# Side-chain recognition in a minibinder for ribose-5-phosphate isomerase

The target was ribose-5-phosphate isomerase from Oceanirhabdus.

Target sequence, possibly one domain of the protein: MKLNYENVINTICHMKNIEREKLEEILKDRELKYLSLLILKKYNCLELEKIKGDFKINTKRTLKYNENKAEEKFLVNYNFREKYFHMDQEIIKKD

Starting binder sequence: MSEYAEAIAALKGKFAALIYRFLKRKGYGREFTGREFLRSIPEDPEELKRYLRVIARLLSDDDKRELLEEMEKDEEGAKALRRIFEEVIEEEKQ

This is the structural model for those sequences.
């Protein structure tokens, strides 16, 4: 089943118990930003035009940089990986 | 039966270096070393499969094919890793 950008984002907001309008502020947390980027990538929702306003990422180069940093953290950080898998489980349950 | 123990041993040996090299070619690994990569490999079977799924997503189809071919040439110590990695790749297609 294919999820869209807003479905994924709304689930993340629900997990954090925040309004959609507060998303930009909570994405200042680098860990949450990286987790969100990886989840969006998994569901093929990581497109520059969709994420610009929420993530304040304006170029493909900057997006790739953040994507790479998130993936590097996943590769070597156990706690970050477990948070990713937990978030993914919540996405699957809402679907 | 220690299928996952054999896979972990193979991955921490020759094939860890191959995977790390592929990741470096793709631009990953600027912030971590091969030793950090080795230390991050999970020893729990369910965690290992989840970890390998991420590795499979980061490698190109060509890199995955090359790695599987190397595993086929090296039957000693690689049999379990090859089987698990093939399973992970097939599951990601579904």
């Amino acid at each position: 089943m294919k999820l869209n950008y807003e479905n994924v984002i709304n689930t993340i907001c629900h997990m954090k118990n925040i309004e959609r309008e507060k998303l930009e502020e909570i994405l200042k947390d680098r860990e949450l930003k990286y987790l969100s980027l990886l989840i969006l990538k998994k569901y093929n929702c990581l497109e520059l035009e969709k994420i610009k306003g929420d993530f304040k990422i304006n170029t493909k180069r900057t997006l790739k940089y953040n994507e790479n940093k998130a993936e590097e953290k996943f590769l070597v950080n156990y706690n970050f990986r477990e948070k990713y898998f937990h978030m993914d489980q919540e996405i699957i349950k809402k679907d | 039966m220690s299928e996952y123990a054999e896979a972990i041993a193979a991955l921490k040996g020759k094939f860890a270096a191959l995977i790390y090299r592929f990741l470096k070619r793709k631009g990953y690994g600027r912030e971590f070393t091969g030793r950090e990569f080795l230390r991050s490999i999970p020893e729990d079977p369910e965690e290992l499969k989840r970890y390998l799924r991420v590795i499979a997503r980061l490698l190109s189809d060509d890199d995955k094919r090359e790695l599987l071919e190397e595993m086929e040439k090296d039957e000693e110590g690689a049999k379990a890793l090859r089987r698990i990695f093939e399973e992970v790749i097939e599951e990601e297609k579904q």

All structures and changes in binding described here were predicted by computer, not measured in the laboratory.

## Variant 1

Mutating the binder's Leu23 to Tyr, Ser40 to Met and Leu58 to Met, one in each of its three helices, lowered computed binding. Neither the starting design nor this variant could be placed reliably on the target, so no contacts explained the decline. The starting design remained the current lead.

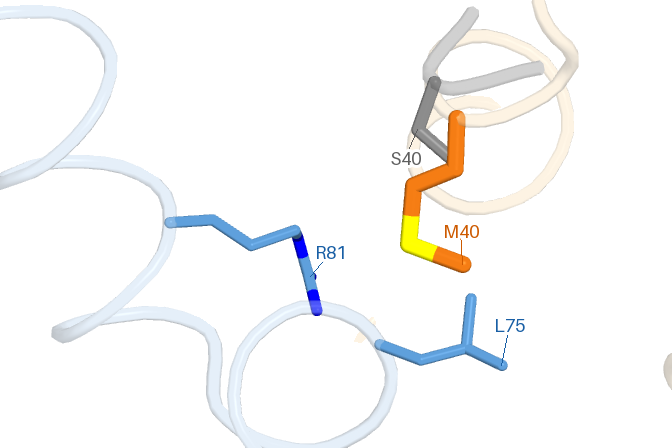
Ser40 to Met near target Leu75 and Arg81, with the old binder laid onto the new pose; in all close-ups the old side chain is gray, the new one orange and the target's residues blue. Only one of the repeated predictions is pictured each time, with dashes for its possible hydrogen bonds; the text goes by what most predictions agree on, which may be fewer bonds.

## Variant 2

The combination of Gly29 to Ala, Val54 to Ala and Leu58 to Met underperformed the starting design in silico. It added a methyl group in a loop and altered two hydrophobic side chains in helix 3, but the binder's position remained uncertain. The mutations were discarded.

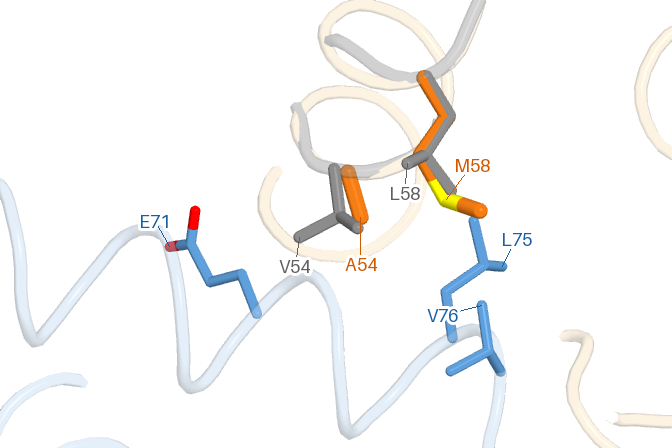
Leu58 to Met and Val54 to Ala near target Glu71, Leu75 and Val76, with the old binder laid onto the new pose.

## Variant 3

With Glu31 to Lys, Ser40 to Leu and Ile55 to Phe, computed binding went down. A charge reversal in a loop and larger nonpolar groups in helices 2 and 3 produced no dependable binding mode, and none was retained.

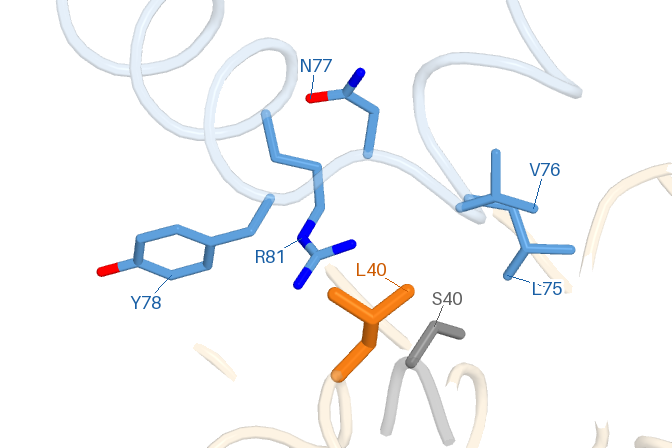
Ser40 to Leu beside target Leu75, Val76, Asn77, Tyr78 and Arg81.

## Variant 4

Glu31 to Tyr, Glu47 to Ile and Ile55 to Phe together underperformed in silico. The binder shed two negative charges and gained hydrophobic surface, yet still lacked a defined place on the target. The starting design stayed in the lead.

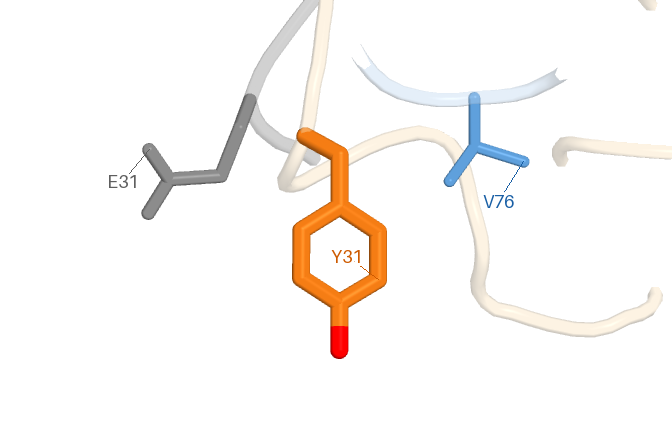
Glu31 to Tyr near target Val76, with the old binder laid onto the new pose.

## Variant 5

Computed binding fell when Tyr28 to His and Pro42 to Val, both in loops, were combined with Glu47 to Asp in helix 3. With no trustworthy complex before or after, the cause could not be traced. The variant was set aside.

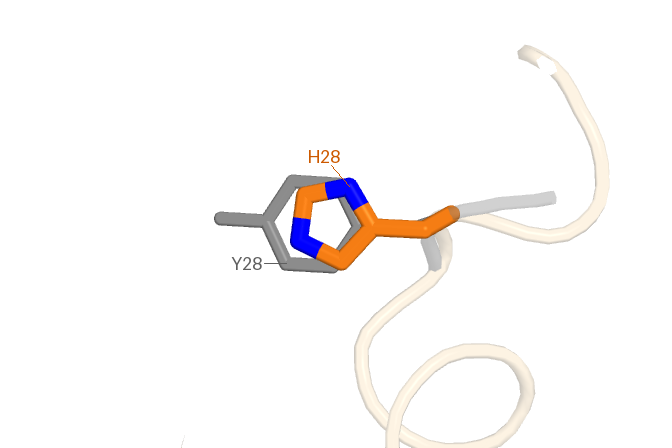
Tyr28 to His, with the old binder laid onto the new pose and no target residue close enough to draw.

## Variant 6

Glu31 to Gly, Glu47 to Gln and Val54 to Phe raised computed binding sharply, and this variant became the current lead. The binder now had a well-defined position. In its helix 3, Phe54 rested against target Leu38, Glu71 and Phe74, while Gln47 lay against target Tyr78 and Phe85. Gly31, in a loop, only grazed target Glu72.

A phenyl ring reaches farther than valine and plausibly suited the leucine and phenylalanine opposite it. Removing two carboxylates may also have eased the approach to target Glu72 and Glu82. Because the mutations arrived together, their shares in the gain were unknown.

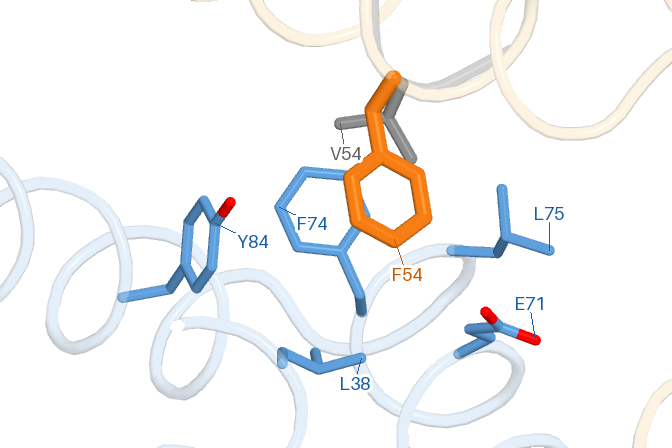
Val54 to Phe among target Leu38, Glu71, Phe74, Leu75 and Tyr84.

## Variant 7

The single mutation Leu58 to Phe underperformed the current lead by a wide margin in silico. Leu58, one turn along helix 3 from Phe54, had fitted against target Glu71 and Leu75. With phenylalanine there, the predicted arrangement was no longer reliable. The broad, rigid ring probably could not fit the space leucine had occupied, and Leu58 was kept.

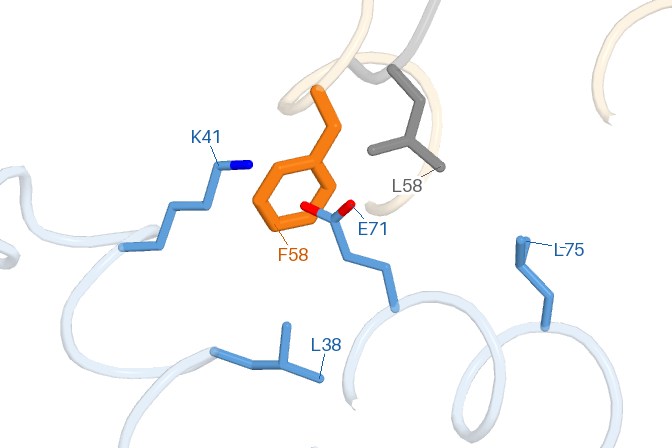
Leu58 to Phe near target Leu38, Lys41, Glu71 and Leu75.

## Variant 8

Computed binding dropped steeply with Gly27 to Ser, Arg50 to Pro and Phe54 to Trp. In the current lead, the binder's Gly27 had brushed target Glu72, Arg50 had lain on target Phe85, and Phe54 had met target Leu38, Glu71 and Phe74. The variant had no clear binding mode. Proline lacks a backbone NH and may have disturbed helix 3, while tryptophan may have been too large, but neither effect was isolated. The lead was unchanged.

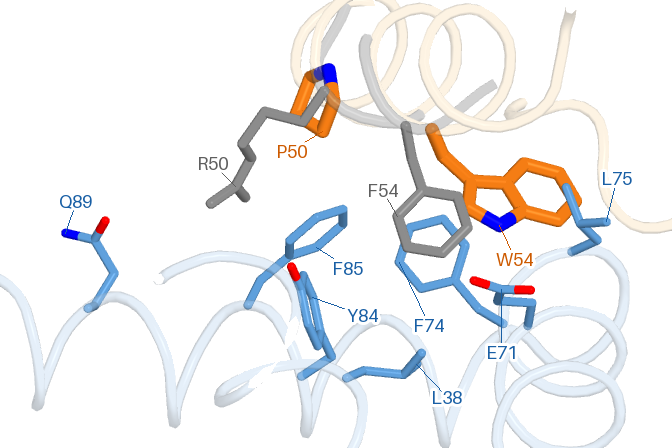
Phe54 to Trp and Arg50 to Pro near target Leu38, Glu71, Phe74, Tyr84 and Phe85, with the variant laid onto the earlier design's pose.

## Variant 9

A variant carrying Gly29 to Lys, Gly31 to Lys and Arg50 to Lys fell far behind the current lead in silico and was dropped. The backbone hydrogen bond from binder position 29 to target Glu72 disappeared. Lys31 formed one instead, but brought its positive charge close to target Lys69. Lys50 still lay on target Phe85, whereas the binder's Phe32 lost its packing against target Leu75, and Gln47 lost its packing against target Phe85.

Charge repulsion and the loss of two flexible glycines may have unsettled the loop, although the three mutations could not be judged separately.

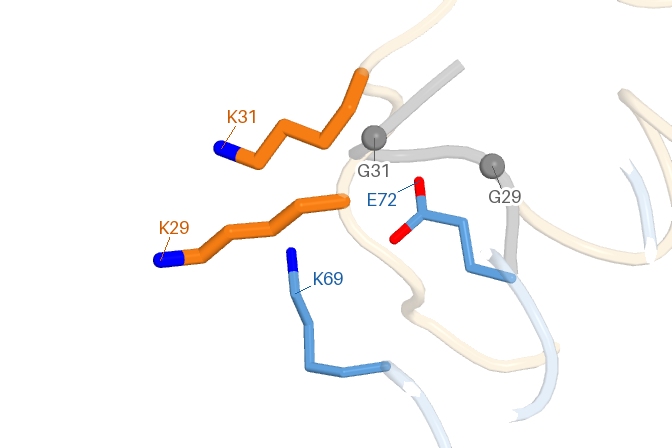
Gly31 to Lys and Gly29 to Lys near target Lys69 and Glu72.

## Variant 10

Arg50 to Phe, alone, brought computed binding down. The binder's arginine had lain against target Phe85, and the new ring touched target Phe74 and Tyr84 as well. The contacts therefore did not explain the loss: a wider aromatic contact was no guarantee of a better design. Arg50 stayed.

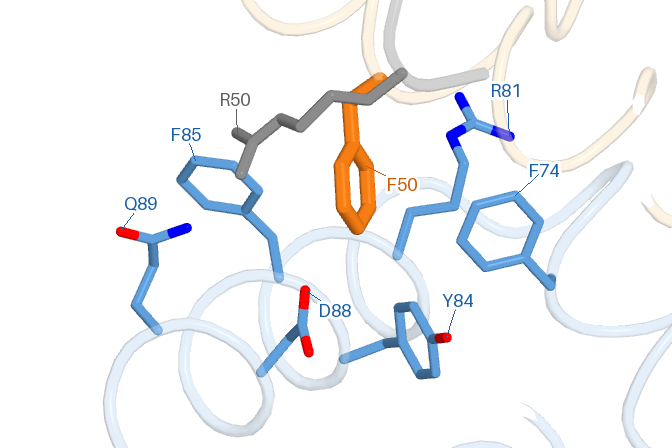
Arg50 to Phe near target Phe74, Arg81, Tyr84, Phe85, Asp88 and Gln89.

## Variant 11

Arg50 to Ser underperformed in silico and was not adopted. Serine still touched target Phe85, though so short a side chain offers little surface. Since both phenylalanine and serine fell short, this site may have favored arginine's combination of length and positive charge, which can suit an aromatic face with acidic neighbors.

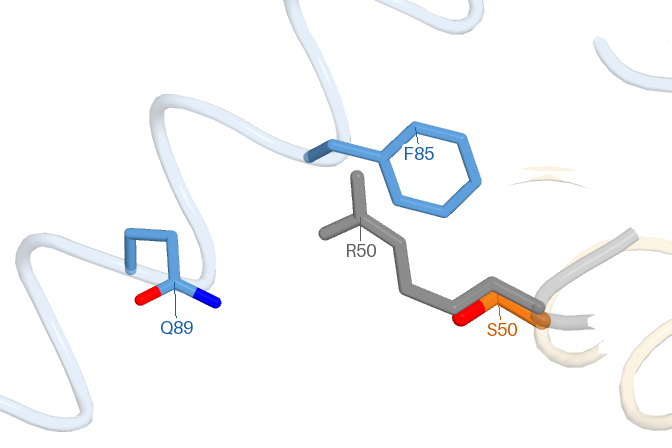
Arg50 to Ser near target Phe85 and Gln89.

## Variant 12

Computed binding went up with Ile41 to Phe, and the variant took over as the current lead. Neither side chain at this binder loop position made a consistent contact with the target, so the changes lay elsewhere. The binder's Phe37 now rested on target Val76, Arg50 formed a salt bridge with target Glu82, and Phe54 added target Tyr84 to its partners. Meanwhile, the binder's Tyr28 gave up its packing against target Asn68 and Glu71 and its hydrogen bond to the latter.

The effect was presumably indirect. The larger ring may have adjusted how helices 2 and 3 were presented to the target.

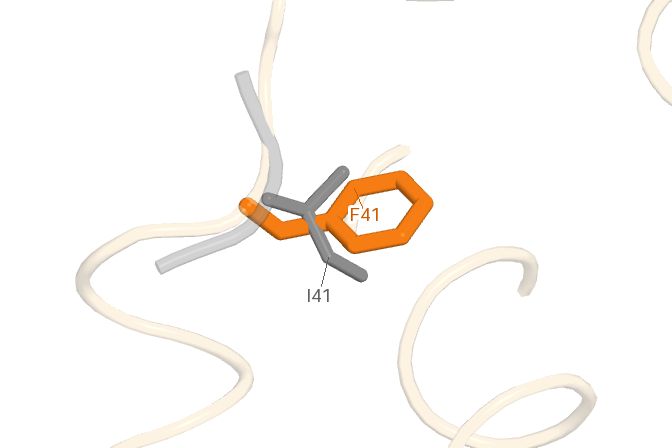
Ile41 to Phe, with no target residue close enough to draw.

## Variant 13

Phe32 to Asp, Pro42 to Phe and Phe54 to Val together cut computed binding severely. The binder's Phe32 had covered target Glu72, Leu75 and Val76, Pro42 had skimmed target Arg81, and Phe54 had engaged target Leu38, Glu71, Phe74 and Tyr84. Afterward, the binder could not be positioned with confidence.

Aspartate seemed a poor match for a nonpolar patch bordered by glutamate, and valine probably lacked the ring's reach. Either could have contributed, as could the loss of proline from the loop. All three mutations were discarded.

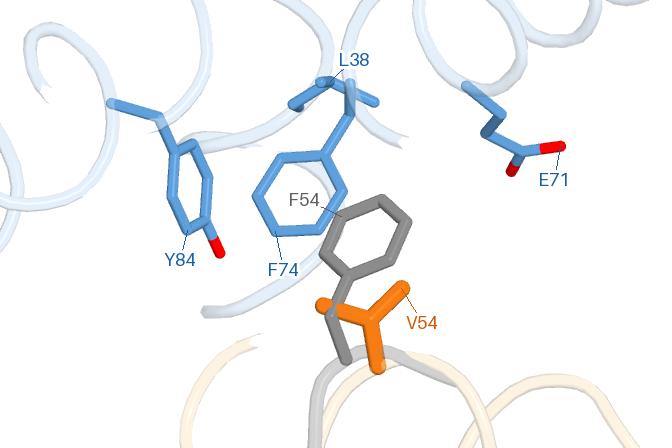
Phe54 to Val near target Leu38, Glu71, Phe74 and Tyr84, with the variant laid onto the earlier design's pose.

## Variant 14

The set Arg30 to Asp, Glu36 to Gln and Leu58 to Ala greatly underperformed in silico, leaving the lead unchanged. The binder's Arg30 had lightly touched target Asn68 and Glu72, while Asp30 grazed only the glutamate. Position 36, in helix 2, lost a marginal contact with target Val76. Ala58 scarcely reached target Glu71, against which leucine had fitted.

An acid near target Glu72 and a gap at binder position 58 were both plausible causes. The latter would agree with variant 7 if that site needed an intermediate size.

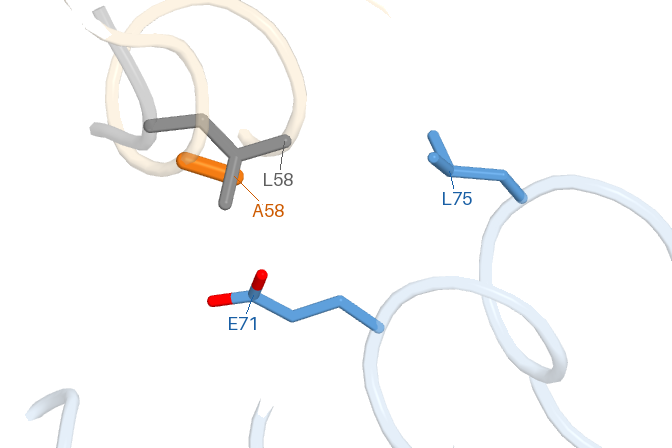
Leu58 to Ala near target Glu71 and Leu75.

## Variant 15

Tyr51 to Arg was enough by itself to send computed binding far down. From helix 3 of the binder, the tyrosine had nestled against target Phe74, Leu75 and Arg81 and hydrogen-bonded to the backbone of Leu75. With arginine, no dependable complex remained. The mutation removed both the ring and its hydroxyl, and probably placed a positive charge near target Arg81. Tyr51 was retained.

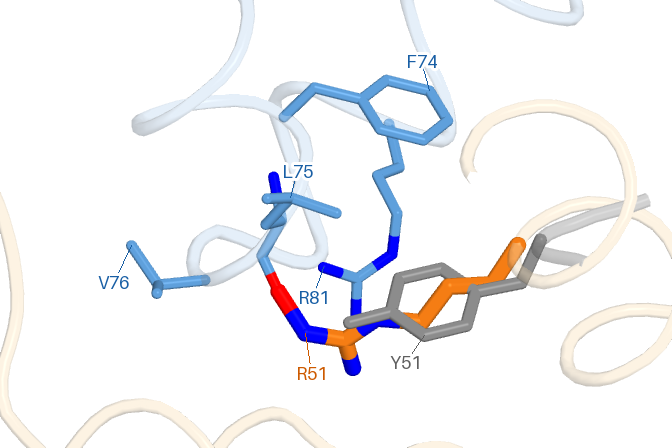
Tyr51 to Arg near target Phe74, Leu75, Val76 and Arg81.

## Variant 16

Gln47 to His left computed binding essentially unchanged. In the current lead, the binder's glutamine only brushed target Tyr78 and Glu82. Histidine settled against target Tyr78 and Arg81 and hydrogen-bonded to the arginine, which also gained a hydrogen bond from the binder's Ser40. These additions brought no clear benefit, perhaps because polar groups pay to give up their water. Gln47 was carried forward.

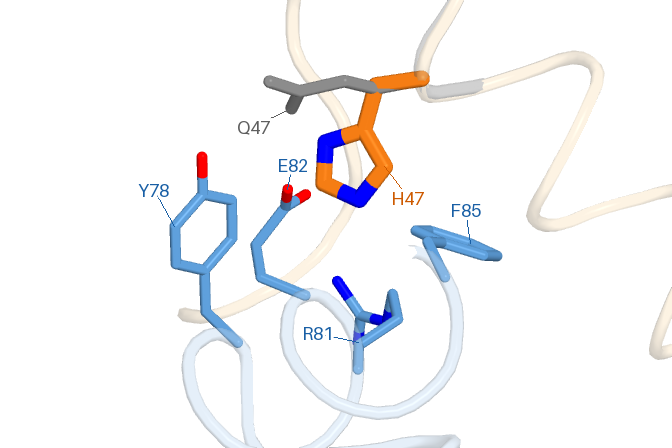
Gln47 to His near target Tyr78, Arg81, Glu82 and Phe85.

## Variant 17

With Arg57 to Tyr, computed binding declined. The binder's Arg57, in helix 3, had lain against target Lys42 despite their like charges. Tyrosine kept the contact and removed the apparent repulsion, so the local contacts did not account for the result. The arginine stayed.

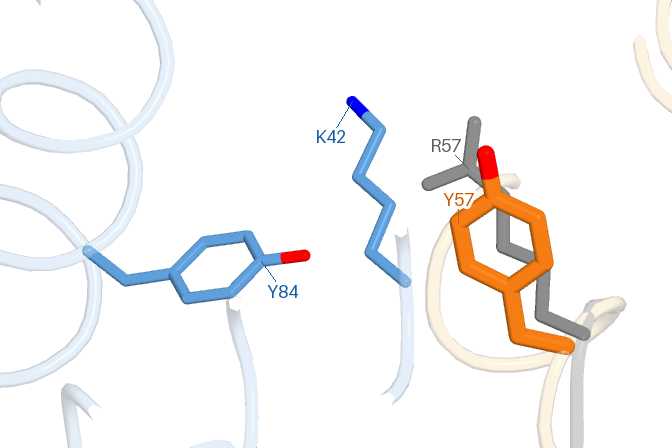
Arg57 to Tyr near target Lys42 and Tyr84.

## Variant 18

Phe37 to Glu, Gln47 to Glu and Ile55 to Ala heavily underperformed the current lead in silico. The binder shifted on the target. Whereas its Phe37 had rested on target Val76, Glu37 met target Asn77 and Tyr78 and hydrogen-bonded to the latter's backbone. Glu47 touched target Phe85 but sat close to the like charge of target Glu82. Ala55 still reached target Leu75, as isoleucine had.

The binder's Phe32 lost its packing against target Leu75, and Ser40 lost its hydrogen bonds to the backbone of target Leu75 and Val76. Reduced nonpolar bulk and added repulsion probably combined to displace the binder, and the variant was not kept.

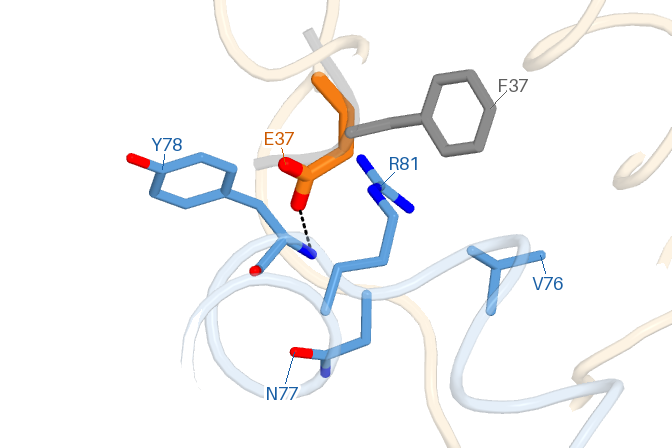
Phe37 to Glu near target Val76, Asn77, Tyr78 and Arg81, with the old binder laid onto the new pose.

## What the target favors

The best design overall was variant 12, which carried Glu31 to Gly, Ile41 to Phe, Glu47 to Gln and Val54 to Phe. It far outperformed the starting design in silico, and its interface was predicted with confidence.

Final binder sequence: MSEYAEAIAALKGKFAALIYRFLKRKGYGRGFTGREFLRSFPEDPEQLKRYLRFIARLLSDDDKRELLEEMEKDEEGAKALRRIFEEVIEEEKQ

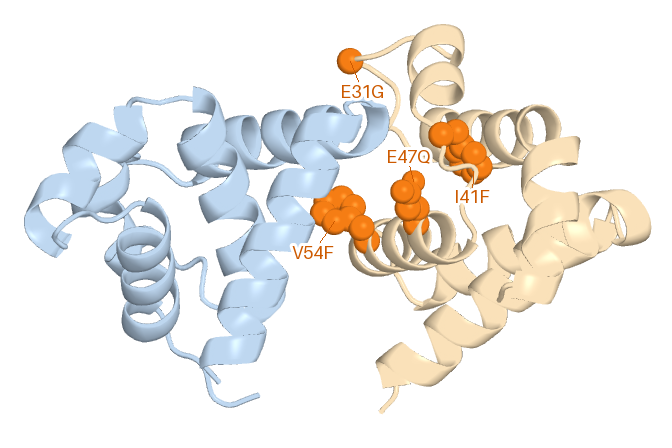
The whole final complex, with the target pale blue, the binder pale orange and the side chains that differ from the start shown as orange spheres.

The predictions favored a fitted, largely hydrophobic interface centered on target Phe74, Leu75 and Val76. The binder's helix 3 supplied Tyr51, with its ring and its hydrogen bond to the target backbone, and Phe54, against target Leu38, Glu71, Phe74 and Tyr84. Beside them, the aliphatic Ile55 and Leu58 met target Leu75 and Glu71, respectively. The binder's Phe32 and Phe37 covered target Val76, and its small, polar Ser40 hydrogen-bonded to the backbone of target Leu75 and Val76. Of these binder positions, only 51 and 58 were tested by single mutations.

Around this core, the predictions favored arginine at binder position 50, facing target Glu82 and Phe85, and at 57, despite the nearby target Lys42. Binder position 47 accepted glutamine or histidine about equally, and phenylalanine at 41 helped without a steady contact of its own.

The clearest changes to avoid in the binder, by these predictions, were arginine at 51 and phenylalanine at 58. Combined mutations also argued, less directly, against acids facing target Glu72 or Glu82, lysines in place of the loop glycines, proline within helix 3 and trimming the hydrophobic core of the interface.